Mutating a nanobody against a mycobacterial MarR family regulator

The target was a MarR family transcriptional regulator from Mycobacteriaceae. The site combined helices and adjoining loops, with aromatic and aliphatic side chains alongside charged ones.

Target sequence: MSRVLFGQAHRLSVMVGIARGGREFALSKLADELGFENLSSIQDPIRDLEAAELITRMPKVANKVRFRRNKSYAWTWAKELASRYPEE

Starting nanobody: QVQLVESGGGLVQAGGSLRLSCAASGITSSLNGMGWYRQAPGKERELVAGIMSAVRLTYYADSVKGRFTISRDNAKNTVYLQMNSLKPEDTAVYYCAARDLRSPYSDYWGQGTQVTVSS

Modelled complex:
């Protein structure tokens, strides 16, 4: 299956979704909250965030892939950007 | 400690171009976010353009979209703002800002560089 490419609004929506949630999140719940049917829709932004050390992969609980949101100014800045570009 | 030095400001006629540079020292990680803000006399400082290259995100204020381009040279720890089709309303002091993406509280600013666009 080809990798899903996404634009600036998609990446911003993922970051804001993480920033507005709790310190830990399940990947499937994040996808549901953002309105995506498949986890593949957010795999690239999640991979980029993990590689940038903005999130950290946690051990699975009940077969759910989970991450911790690391402290960063990036989350504050993402929310500022979203307030200037509502993606609706 | 982080130090930001802006350059490239000046006086230019409307329709002209300038390229601003912001050299950062003390930030050696590609994880930082960098951006440009501007403040005209009597107005609030506003975000003009930003870049978080580690997550492939760029931002532009509506007033500069299509005219300004932000870019970053990670090897030089330098961010650029290419400003084309300048208008008198772009006249302001332009500030470079950097954020340490590994810290929720680190927020660094340059001294500012004046851009003046004459009609």
């Amino acid at each position: 299956m080809s990798r899903v490419l996404f634009g600036q609004a998609h990446r911003l929506s993922v970051m804001v979704g993480i920033a507005r949630g709790g310190r830990e999140f399940a990947l499937s719940k994040l996808a549901d909250e953002l309105g995506f049917e498949n986890l593949s829709s957010i795999q690239d932004p999640i991979r980029d965030l993990e590689a940038a050390e903005l999130i950290t992969r946690m051990p699975k609980v009940a077969n759910k892939v989970r991450f911790r949101r690391n402290k960063s100014y990036a989350w504050t800045w993402a929310k500022e950007l979203a307030s200037r570009y509502p993606e609706e | 400690q982080v130090q930001l030095v802006e350059s490239g400001g000046g006086l230019v006629q409307a329709g002209g171009s300038l390229r601003l540079s912001c050299a950062a020292s003390g930030i050696t990680s590609s994880l930082n976010g960098m951006g440009w803000y501007r403040q005209a006399p009597g107005k609030e400082r506003e975000l003009v353009a930003g870049i978080m290259s580690a997550v492939r995100l760029t931002y532009y204020a509506d007033s500069v979209k299509g005219r300004f381009t932000i870019s970053r040279d990670n090897a030089k720890n330098t961010v650029y703002l290419q400003m084309n089709s300048l208008k008198p309303e772009d006249t302001a002091v332009y500030y470079c800002a950097a954020r340490d993406l590994r810290s929720p509280y680190s927020d660094y600013w340059g001294q500012g560089t004046q851009v003046t666009v004459s009609s």

All structures and binding effects described here were computed, not measured. Numbering runs sequentially along each chain rather than following an antibody scheme. Every mutation was in the binder, and each variant was compared with the working design, the best up to that point.

1. G33→L in CDR1 was predicted to strengthen binding. Glycine had hardly reached target W77, whereas leucine packed against it, plausibly covering more of the nonpolar indole. The pose shifted too, bringing binder L57 onto W77 and moving binder L31 from target A52 to L54. This became the working design.

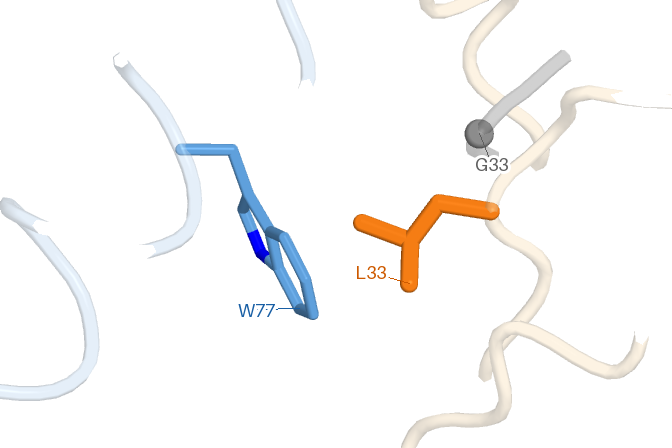
G33→L beside target W77, with the old side chain in gray, the new in orange and the target in blue. Each close-up shows one of several predicted models, with close polar atoms joined by dashes; the text goes by what most predictions agree on, which may be fewer bonds.

2. L57→H/T58→I/P104→T, spanning CDR2 and CDR3, ranked far lower and was dropped. Binder L57 had rested on target L12 and W77, T58 had hydrogen-bonded to target Q8, and P104 had touched target Y73. No reliable pose emerged, so a penalty for putting polar histidine on a hydrophobic patch was only a guess.

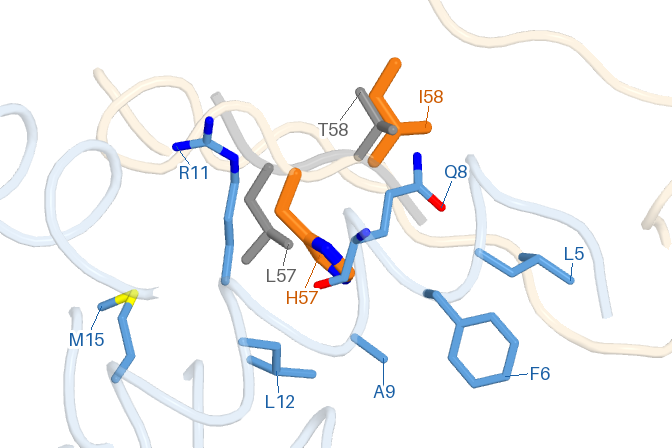
L57→H/T58→I near target Q8, R11, L12 and M15.

3. With L31→G/L101→R, predicted binding was reduced. Glycine in CDR1 gave up the contact with target L54, while arginine in CDR3 traded packing on target A74 for a salt bridge to E53. The pose moved, and binder L57 and Y59 left target W77. The lost packing may have outweighed the new charge pair, and neither mutation was kept.

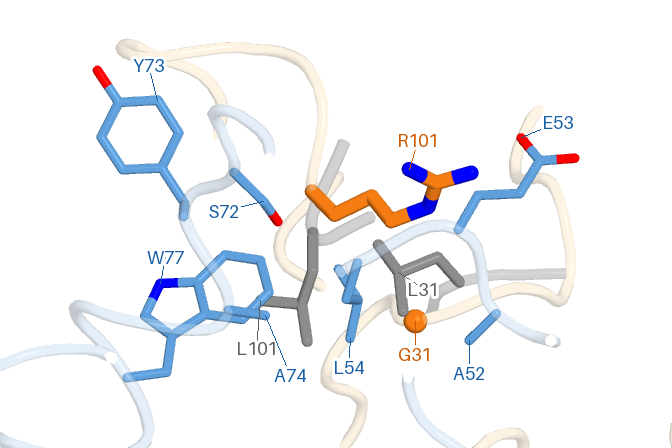
L31→G/L101→R around target E53, L54, Y73 and A74.

4. T58→R in CDR2 left predicted binding essentially unchanged. Arginine preserved a backbone hydrogen bond with target Q8 and replaced threonine's side-chain hydrogen bond with packing, apparently an even trade. The working design stayed as it was.

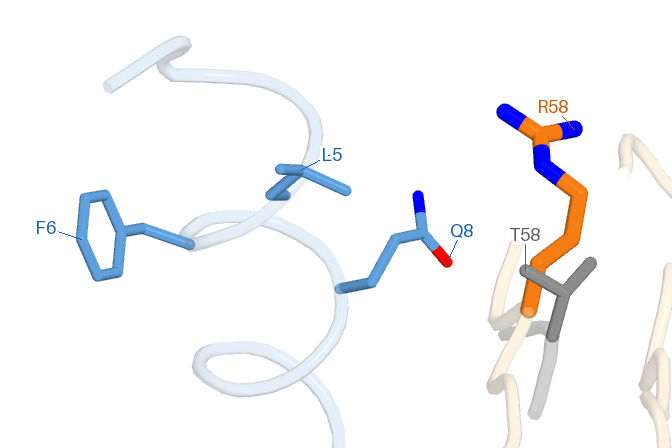
T58→R with target L5, F6 and Q8.

5. Y59→L/L101→F ranked higher and was carried forward. In CDR2, position 59 stayed on target W77 but exchanged L81 for L12. In CDR3, phenylalanine lost leucine's backbone hydrogen bond to target Y73, yet extended the packing from A74 to Y73 and W77. Better hydrophobic fit probably compensated for that loss and for binder T58 losing its bonds to target Q8, though neither mutation could be credited alone.

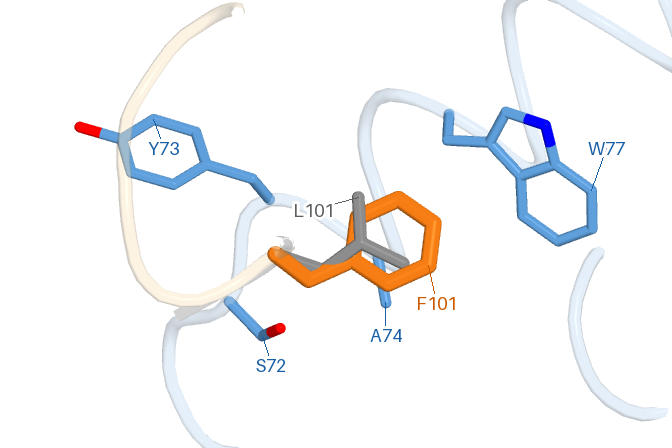
L101→F among target S72, Y73, A74 and W77.

6. R56→W/L57→I in CDR2 was predicted to weaken binding greatly and was discarded. Binder R56 had formed a salt bridge with target D48, despite the nearby positive charges of R11 and R47; tryptophan only grazed the area. Isoleucine reached target M15 but left L12 and W77. Either loss could have mattered.

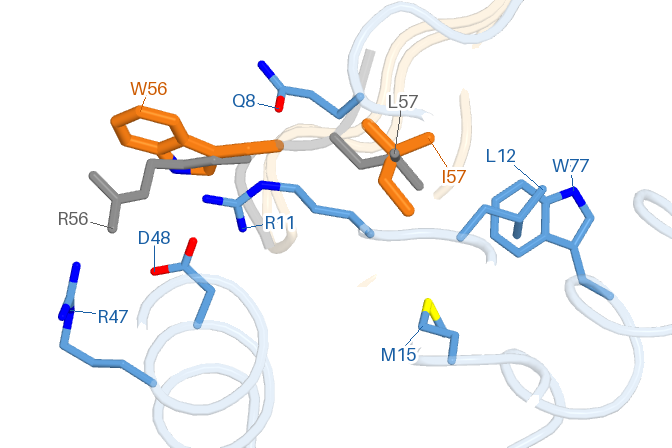
R56→W/L57→I near target R11, L12, D48 and W77.

7. P104→N in CDR3 ranked about level and was not adopted. Asparagine only brushed target Y73, where proline had packed, while neighboring binder Y105 settled onto target Y73, T76 and W77. Removing proline may have freed the loop to exchange one set of contacts for another.

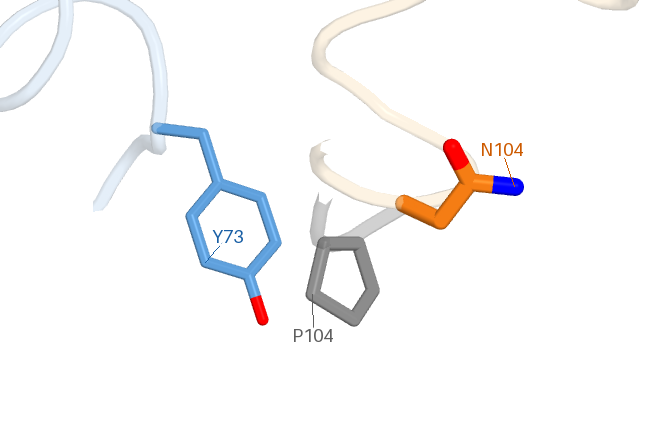
P104→N next to target Y73.

8. T58→R/R99→K/P104→N improved predicted binding and became the working design. Binder R58 made backbone hydrogen bonds with target Q8, which threonine had by then scarcely touched. In CDR3, lysine packed on target W77 in place of arginine's salt bridge to E80, and binder Y105 again moved onto the target. Since T58→R and P104→N had each been neutral, R99→K was a tempting explanation, but it was never tested alone and the mutations might have cooperated.

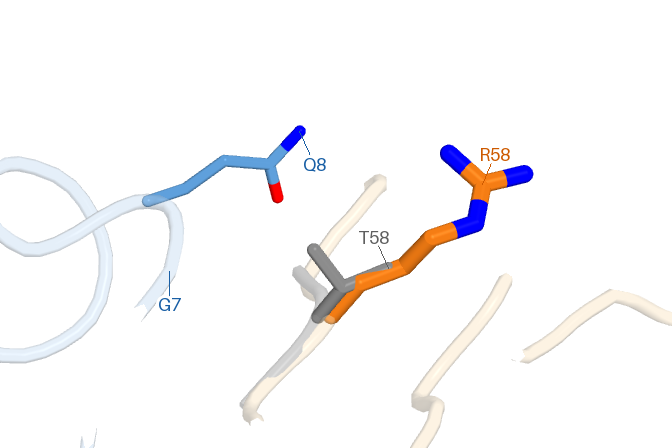
T58→R alongside target G7 and Q8.

9. V55→T/R102→Y/Y105→L was expected to hurt badly and was rejected. In CDR2, V55 had packed against target D48 and L49. In CDR3, R102 had been marginal, while Y105 had covered target Y73, T76, W77 and E80. The variant could not be placed confidently, leaving added polarity at 55 and the missing ring at 105 as unproven suspects.

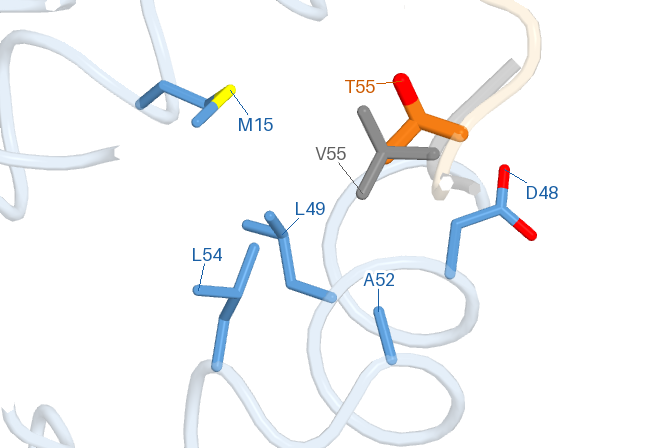
V55→T laid onto the earlier design's pose, near target D48, L49 and A52.

10. L33→F/M52→F, in CDR1 and CDR2, ranked far lower and was set aside. Both rings kept contact with target W77, and F52 added target M15 and A74. However, the pose shifted, separating binder L31, V55 and L57 from target L54, D48 and R11, respectively. The extra bulk around W77 may have displaced the rest of the interface.

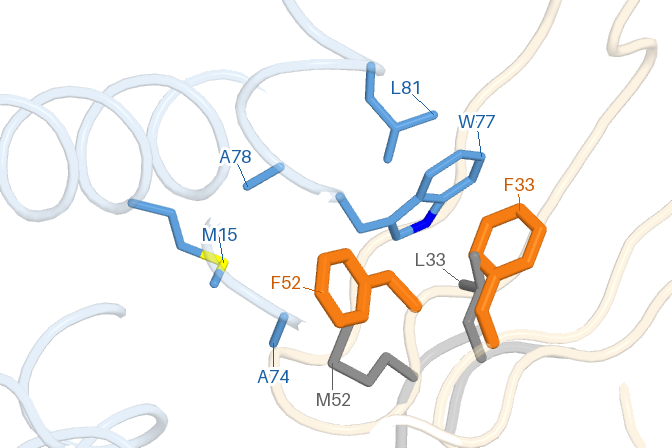
L33→F/M52→F around target M15, A74 and W77.

11. L59→P sharply reduced predicted binding, so leucine stayed. Proline still touched target W77 but met L81 instead of L12, and in the altered pose binder K99 and Y105 came off W77. Proline's restricted backbone and missing amide hydrogen might also have disturbed this stretch of CDR2.

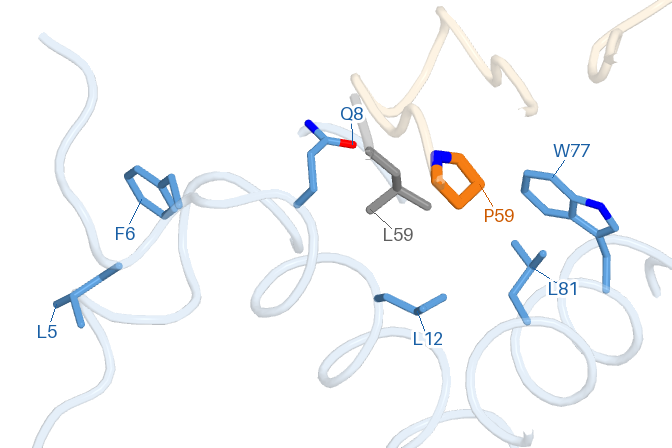
L59→P with target L12, W77 and L81.

12. R58→H/L59→Y was predicted to weaken binding substantially and was not kept. Histidine retained only part of the backbone bonding to target Q8, and tyrosine, like proline, contacted target L81 rather than L12. As the pose moved, binder Y105 lost its packing on target T76 and W77 and its hydrogen bond to E80. The resemblance to the preceding variant pointed toward position 59, without clearing histidine.

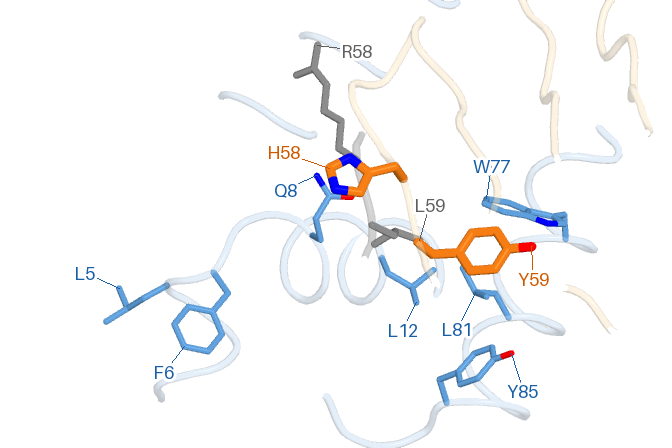
R58→H/L59→Y near target Q8, L12, W77 and L81.

13. L59→A ranked far below the working design and was dropped. Alanine touched target L81 but neither L12 nor W77, and another pose shift loosened binder Y105. With no proline ring or second mutation to blame, this suggested that leucine's reach into the hydrophobic patch mattered in itself.

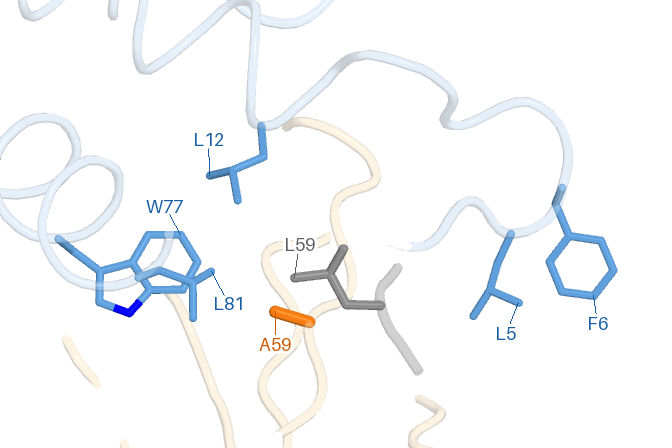
L59→A beside target L12, W77 and L81.

14. For R58→Q/F101→W, predicted binding fell steeply, and the pair was discarded. Binder R58 had bonded to the backbone of target Q8, and F101 had fitted against target Y73, A74 and W77. Tryptophan might have been too large there, but without a dependable pose the cause remained open.

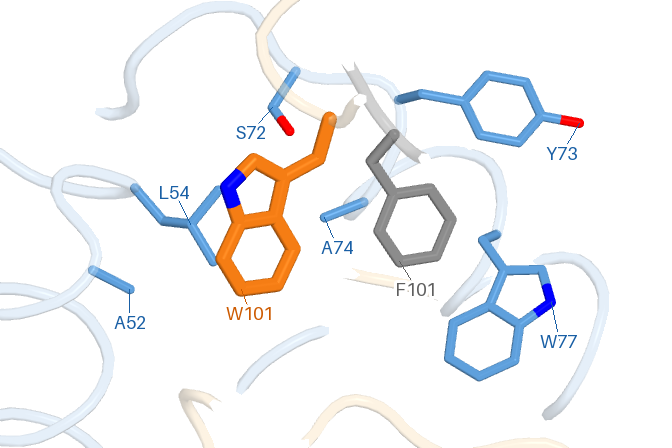
F101→W among target L54, Y73, A74 and W77.

15. R58→K/N104→L was expected to make little difference and was not carried forward. Lysine packed on target Q8 without arginine's backbone hydrogen bonds, and leucine skimmed target Y73 much as asparagine had. Binder Y105 lost some packing, yet both mutated positions appeared fairly tolerant.

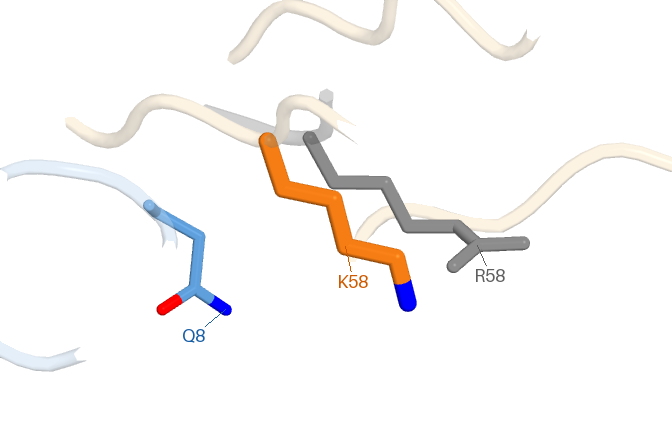
R58→K next to target Q8.

16. R58→T/L59→Y/F101→L, which restored three starting residues, ranked far lower and was rejected. Threonine hydrogen-bonded to target Q8 and leucine regained the backbone bond to target Y73. However, position 59 left target L12, and binder positions 99 and 101 both left target W77. As in variant 5, packing seemed to count for more than these hydrogen bonds.

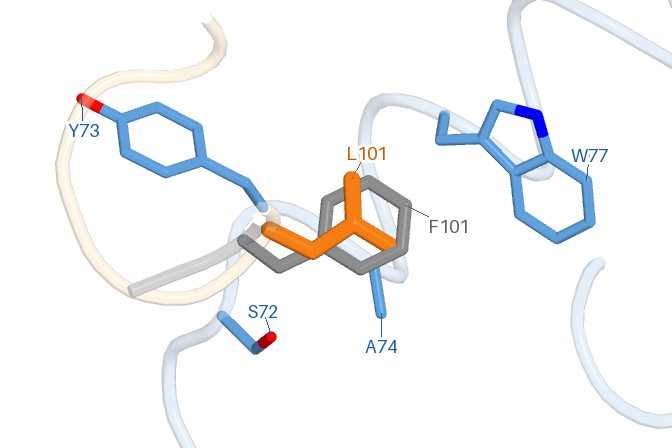
F101→L with target S72, Y73, A74 and W77.

17. Y105→F in CDR3 left predicted binding about the same. Phenylalanine still lay against target Y73, T76, W77 and E80, but could not hydrogen-bond to E80. The hydroxyl therefore looked dispensable, although the working design retained tyrosine.

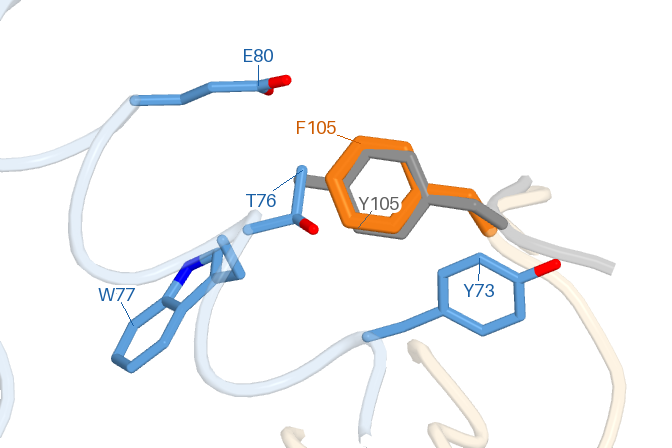
Y105→F beside target Y73, T76, W77 and E80.

18. A54→S/L57→I in CDR2 was predicted to weaken binding and was not adopted. Position 54 made little contact either way. Isoleucine held on to target R11 but lost L12 and W77, and binder V55 came away from target D48. The same losses had appeared in variant 6, hinting that a side chain branched close to the backbone fitted position 57 poorly, though L57→I was never isolated.

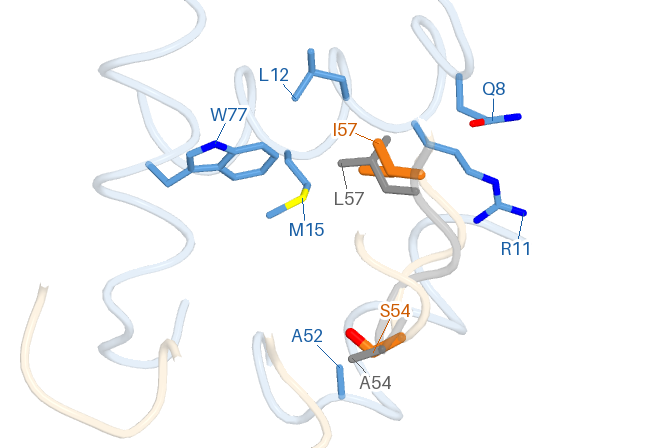
A54→S/L57→I near target R11, L12, A52 and W77.

The best design overall was variant 8, carrying G33→L/T58→R/Y59→L/R99→K/L101→F/P104→N. It ranked far above the starting nanobody, and its interface was predicted with moderate confidence.

Final sequence: QVQLVESGGGLVQAGGSLRLSCAASGITSSLNLMGWYRQAPGKERELVAGIMSAVRLRLYADSVKGRFTISRDNAKNTVYLQMNSLKPEDTAVYYCAAKDFRSNYSDYWGQGTQVTVSS

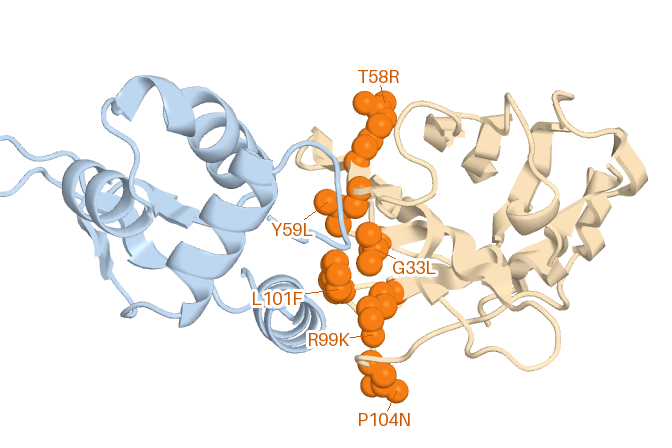
The final complex, with the target in pale blue, the binder in pale orange and side chains that differ from the start as orange spheres.

Taken together, the predictions favored closely fitted hydrophobic packing around target W77 and L12. On the binder, that meant leucines at 33, 57 and 59 and phenylalanine at 101, supported by M52, K99 and an aromatic ring, tyrosine or phenylalanine, at 105. Single mutations gave the clearest support for L33 and L59; most other preferences were inferred from combinations.

Around that core, the favored design kept binder L31 against target L54, V55 against target D48 and L49, and R56 paired with target D48. Backbone hydrogen bonds joined binder R58, Y60 and D62 to target Q8, F6 and V4, respectively, while positions 58 and 104 accepted several side chains. The predictions argued against alanine or proline at 59 and, less directly, against tyrosine there, isoleucine or histidine at 57, paired phenylalanines at 33 and 52, and tryptophan at 56 or 101. Variants that gained a salt bridge or hydrogen bond while giving up packing on target W77 ranked lower.